How does a small helical protein hold on to a surface where greasy side chains lie among charges of both signs? That is the problem posed by this site on transcription elongation factor GreAB from Verrucomicrobiae, whose strands and loops mix leucine, methionine and phenylalanine with acids and arginines.

Target sequence: MACTEPKKMKHSRFPRNMEKATIVKQLRDKVRDQYERAVAALEGAREAATGDDTKAENKYDTRGLEASYLAAGQASQADELGRAMTALNTFEFPEFDFDDPIENGALVEVDSNGEVMHYLLSPAGGGLTLDLDDGGVVTVLGPASPLRQKMTGLMSGTTLESPPLMILEVF

The starting minibinder, 83 residues long: SREARLKEARRALRRLVYVEAIEQGDRELAEIGERIVDSLSPEERAERGEALVDARERDDPEGYERAEEVLAERFQEAVERRQ

Every structure and binding outcome here is computed, and none is measured. At each step, a script makes replacements in the incumbent, the best design so far. Residues belong to the binder unless marked as the target's.

## Step 1: R15->H/R27->F

R15, on helix 1, forms a salt bridge with target E109, hydrogen-bonds to the target's R13 backbone and lies against target P15, L168 and E169. R27, on helix 2, grazes target T159. Predicted affinity decreases sharply, and no reliable binding pose emerges. Histidine probably lacks the reach and charge for R15's job, though F27 may share the blame.

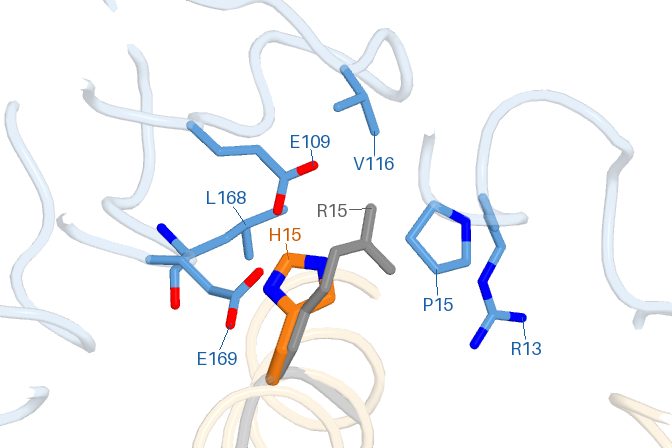
R15->H overlaid on the earlier pose, with the old side chain gray, the new one orange, and target residues including R13 and E109 blue. Here and below, any dashes link polar atoms that lie close in one sampled model; some don't hold up in repeat predictions, and the text doesn't count them.

## Step 2: K7->N/D60->I

K7, on helix 1, pairs with target D97, while the loop residue D60 brushes target F14. The predicted effect is strongly negative, leaving the binder's placement uncertain. Either the lost charge pair or a disturbed loop could be responsible.

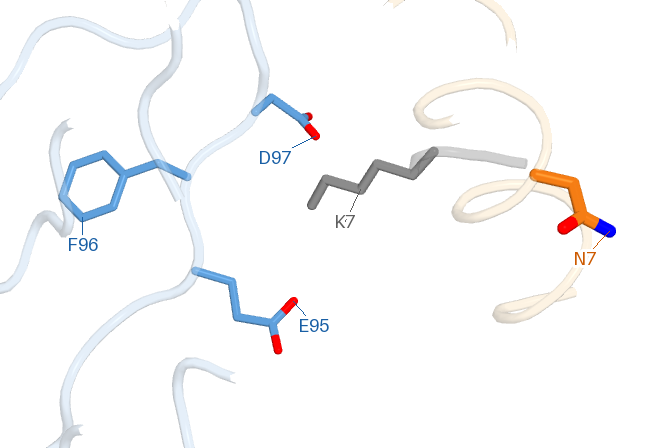
K7->N overlaid on the earlier pose, near target E95, F96 and D97.

## Step 3: L29->F/P61->E

L29, on helix 2, has no lasting target contact, and P61, on helix 4, rests on target F14. Predicted affinity increases, so both replacements enter the incumbent. E61 keeps that contact and F29 gains none. Elsewhere, R10 meets target F98 and R56 pairs with target E169, while K7 loses its salt bridge. The benefit may be indirect.

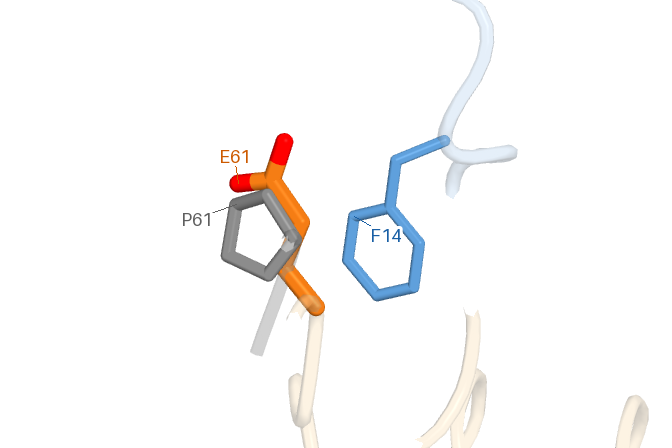
P61->E beside target F14.

## Step 4: R11->Y/A12->I/R15->E/Y18->R

All four lie on helix 1. R11 bonds to the target's F96 backbone and pairs with target E169, which A12 skims. R15 pairs with target E109, and Y18 covers target S156, G157, M166 and L168. A large decrease in predicted affinity follows, with no dependable pose. E15 facing target acids is one plausible cause.

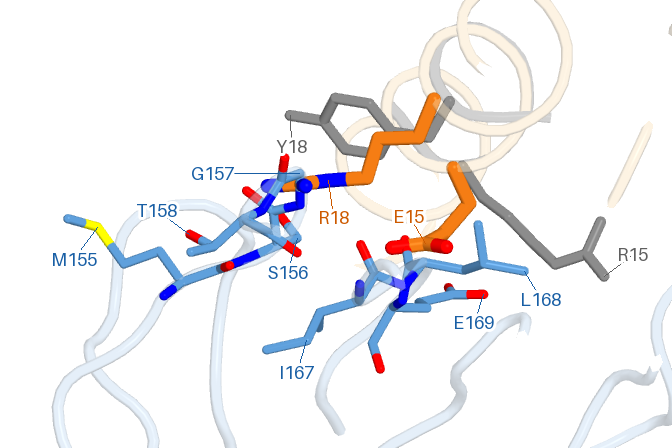
R15->E/Y18->R overlaid on the earlier pose, near target S156, G157, L168 and E169.

## Step 5: R11->A/R27->S/D59->M/D60->V

R11 engages target F96, D97 and E169. The others make glancing contacts, R27 with target T159 and both loop aspartates with target F14. The predicted effect is heavily negative, and the binder cannot be placed with confidence. Losing R11's polar bonds is a likely contributor, but is not tested alone.

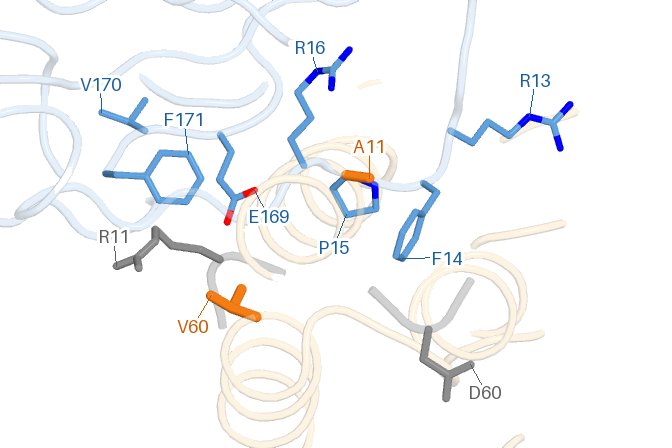
R11->A/D60->V overlaid on the earlier pose, near target F14, E169 and V170.

## Step 6: L16->V

L16 sits on helix 1 without consistently touching the target. Here the predicted effect is positive, and V16 is carried forward. Valine makes no lasting contact either, so the contacts leave the gain unexplained.

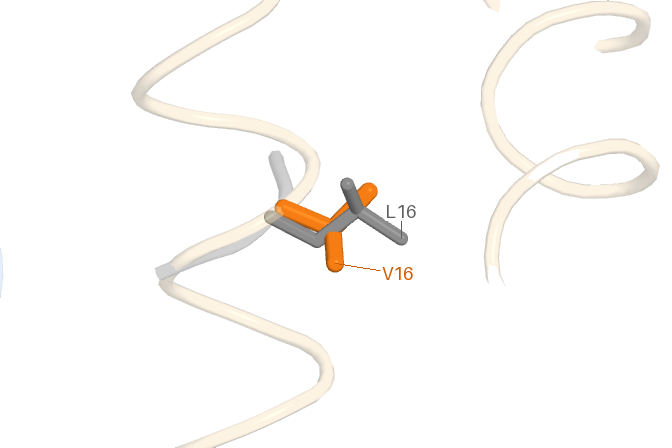
L16->V, with no target residue close enough to draw.

## Step 7: R27->D

In the incumbent, R27 leans on target T159 and hydrogen-bonds to it. Predicted affinity decreases, so arginine stays. D27 still touches the threonine but lacks the bond, and E20 loses its salt bridge to target R13. Either loss could matter.

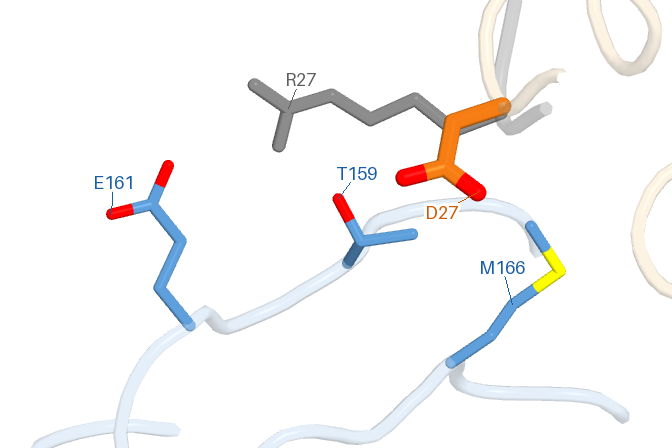
R27->D near target T159, E161 and M166.

## Step 8: E23->D

E23, on helix 1, forms a salt bridge with target R13. Shortening it has a negative predicted effect. The bridge survives, but R11 loses its contact with target D97 and its pairing with target E169, even as R15 and R56 gain contacts. Perhaps the shorter acid reaches its partner at R11's expense.

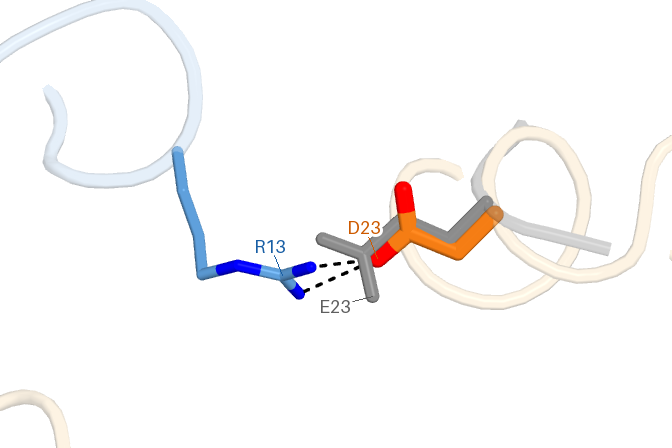
E23->D beside target R13.

## Step 9: R14->V

R14, also on helix 1, lies against target F98. With valine there, predicted affinity decreases steeply. V14 still meets the ring, but neighbours rearrange: alongside some gains, R10 loses a salt bridge to target D97 and R15 leaves target L168. Valine's short reach or poor fit to helices may be the cause.

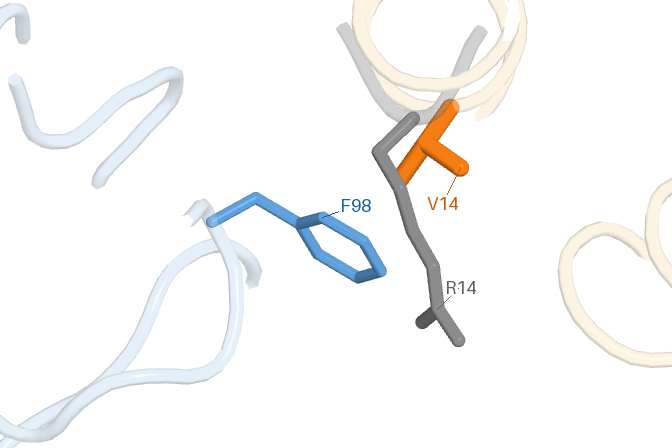
R14->V beside target F98.

## Step 10: Y18->T/E61->K

Y18 bonds to the target's S156 backbone and covers target G157, M166 and L168, while E61 touches target F14. The predicted effect is markedly negative. The pose shifts, and T18 only skims target F98 and G157, whereas K61 keeps its contact. That points toward the missing ring, although the charge reversal may contribute.

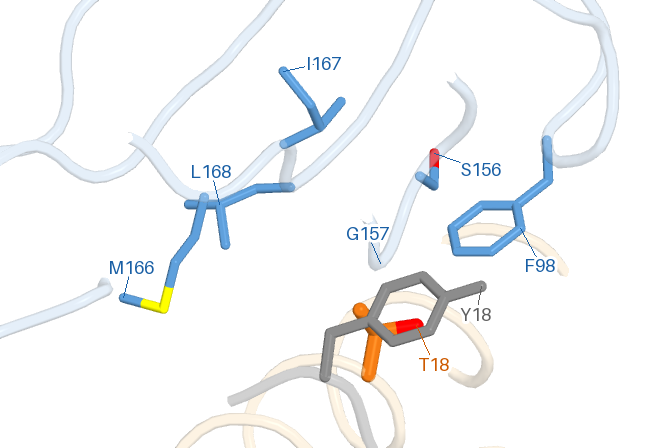
Y18->T near target F98, S156, G157, M166 and L168.

## Step 11: I22->A/Y64->W

I22, on helix 1, contacts target D111 and M166, and Y64, on helix 4, contacts target F14 and P15. Predicted affinity is essentially unchanged, and the incumbent stands. Both new residues keep those partners, and A21 takes over from Y18 against target M166. The two positions seem tolerant of these size changes, unless opposing effects cancel.

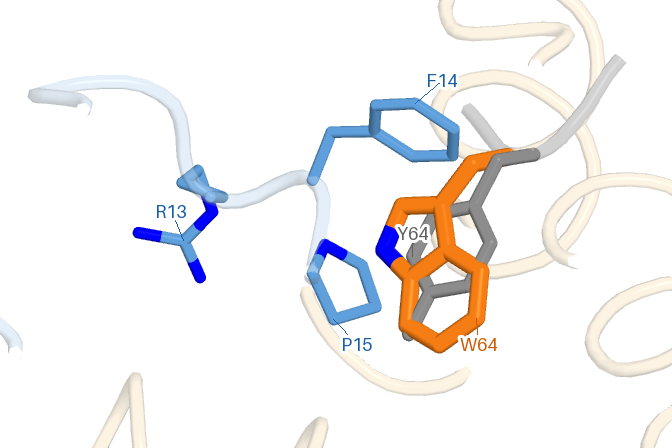
Y64->W beside target R13, F14 and P15.

## Step 12: R56->W/Y64->F

R56, on helix 3, runs along target P15, R16 and N17 and pairs with target E169. Y64 rests on target F14 and P15. Predicted affinity decreases greatly, and no convincing pose is found. Losing arginine's charge and flexibility looks more disruptive than losing a hydroxyl, but the two are not separated.

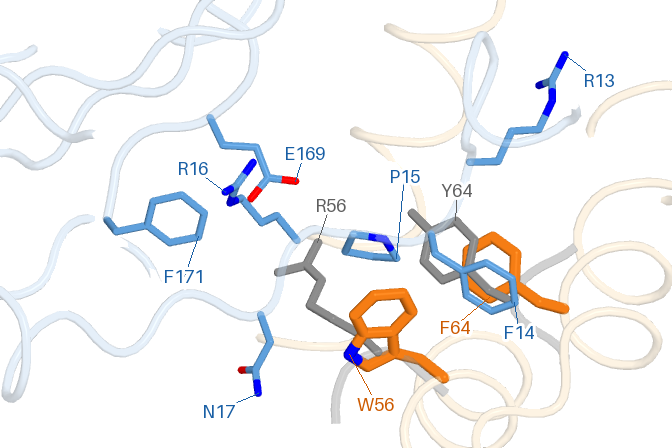
R56->W/Y64->F near target F14, P15, R16, N17 and E169.

## Step 13: Y18->F/I22->A/R27->D/G63->A

Y18 bonds to the target's S156 backbone while covering the patch around target L168. I22 touches target D111 and M166, R27 bonds to target T159, and G63, on helix 4, has no regular partner. The predicted effect is positive, and all four join the incumbent.

F18 still covers target S156, G157 and L168, A22 keeps both partners, and D27 now bonds to the side chain and backbone of target T159. A63 stays off the interface but may steady its helix. Since R27->D alone was unfavorable, its effect apparently depends on context or is outweighed here.

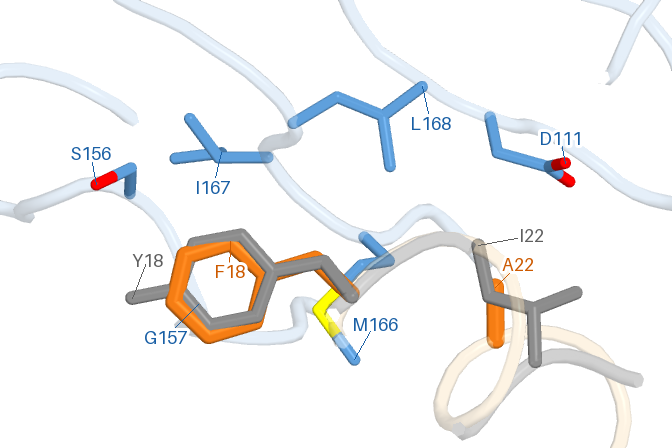
Y18->F/I22->A near target D111, S156, G157, M166 and L168.

## Step 14: F18->R/D27->R/E61->P/Y64->F

F18 covers target S156, G157 and L168, D27 bonds to target T159, and E61 and Y64 share target F14. The outcome is a large decrease in predicted affinity. R18 makes new hydrogen bonds to target S156 and L168, and the other three keep their partners. However, R14 loses its bond to target S156, A30 leaves target G157, and R56 loses its backbone bond to target N17. Putting a charge on a greasy patch may cost more than the new bonds repay.

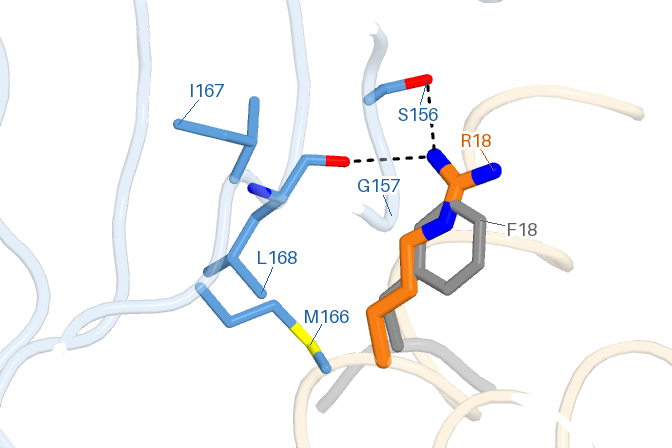
F18->R near target S156, G157, M166 and L168.

## Step 15: K7->L/A22->Q/E23->Y/E61->D

K7 and E23 form salt bridges with target D97 and R13, respectively. A22 touches target D111 and M166, and E61 touches target F14. Together the replacements have a strongly negative predicted effect, with no trustworthy pose. Removing two charge pairs at once is a reasonable suspect.

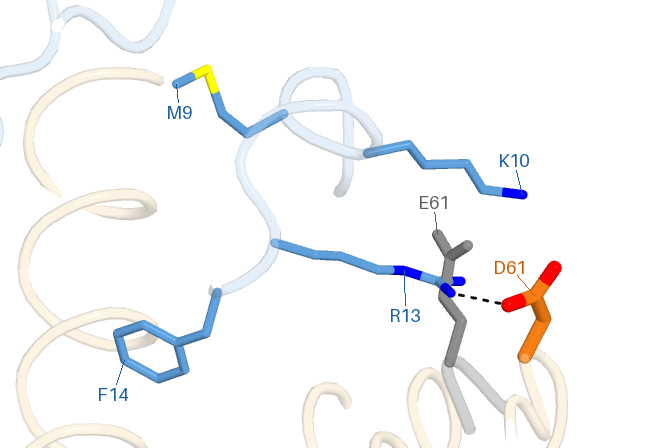
E61->D near target M9, K10, R13 and F14.

## Step 16: F18->Y/E20->R/R56->Y/E57->D

F18 occupies the patch around target L168, and E20 pairs with target R13. R56 lies on target P15 and bonds to target N17, which E57 grazes. Predicted affinity decreases substantially. The binder shifts, with Y56 against target R13, F14 and R16, and D57 paired with target R16. Y18 keeps the patch, but R20 finds no stable partner, possibly because target R13 repels it.

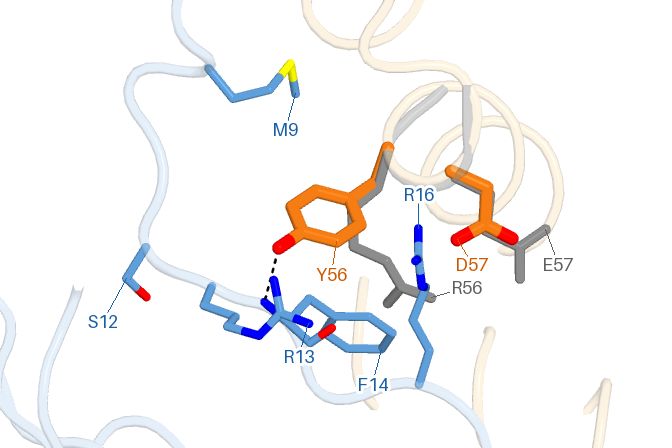
R56->Y/E57->D near target R13, F14 and R16, with the old binder overlaid on the new pose.

## Step 17: R56->E/E65->K

R56 holds target P15 and N17, while E65, on helix 4, has no persistent contact. The predicted effect is severely negative. E56 rests only on target R16, K65 brushes target H11, and E20 loses its salt bridge. The vanished bonds to target N17 probably account for part of the drop.

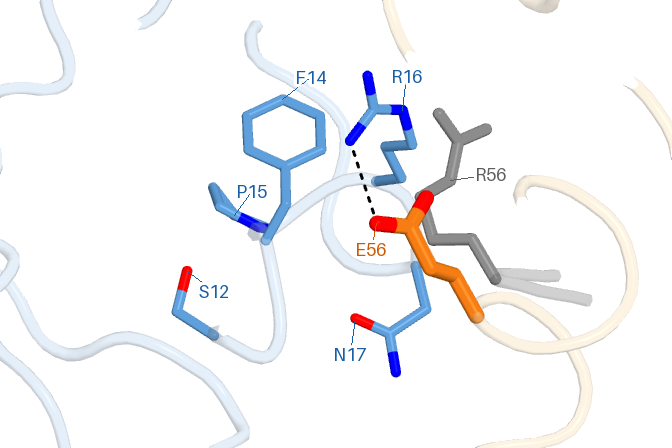
R56->E near target F14, P15, R16 and N17.

## What this target wants

The best design is the incumbent from step 13, carrying L16->V/Y18->F/I22->A/R27->D/L29->F/P61->E/G63->A. Its interface is confidently modelled, and its predicted affinity is far above that of the start.

Final sequence: SREARLKEARRALRRVVFVEAAEQGDDEFAEIGERIVDSLSPEERAERGEALVDARERDDEEAYERAEEVLAERFQEAVERRQ

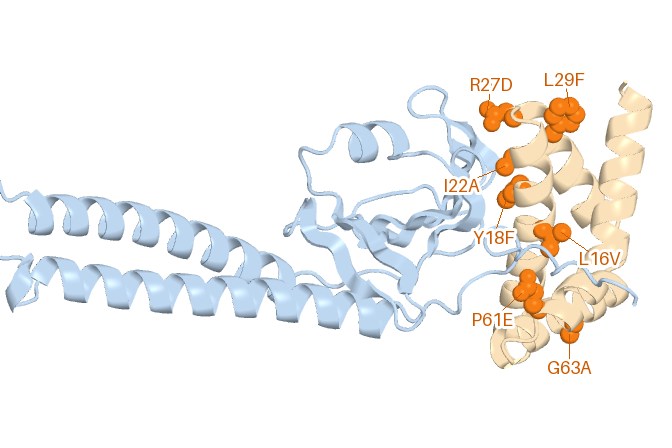
The final complex, with the target pale blue, the binder pale orange and side chains that differ from the start as orange spheres.

The predictions favor long, basic side chains along helix 1: K7 for target D97, R10, R11 and R14 around target F98, and R15 for target E109. Further along, they favor an aromatic ring at 18 beside V19 over target L168, and glutamates at 20 and 23 facing target R13. Position 22 can be as small as alanine, and position 27 suits a hydrogen-bonding partner for target T159. Against the target's loop from F14 to N17, they favor arginine at 56 and tyrosine, or perhaps tryptophan, at 64.

The clearest things to avoid are valine at 14 and aspartate at 23, each unfavorable alone despite keeping its own contact. Combined replacements also argue, less directly, against removing the ring at 18 or the charges at 7, 11, 15, 20 and 56.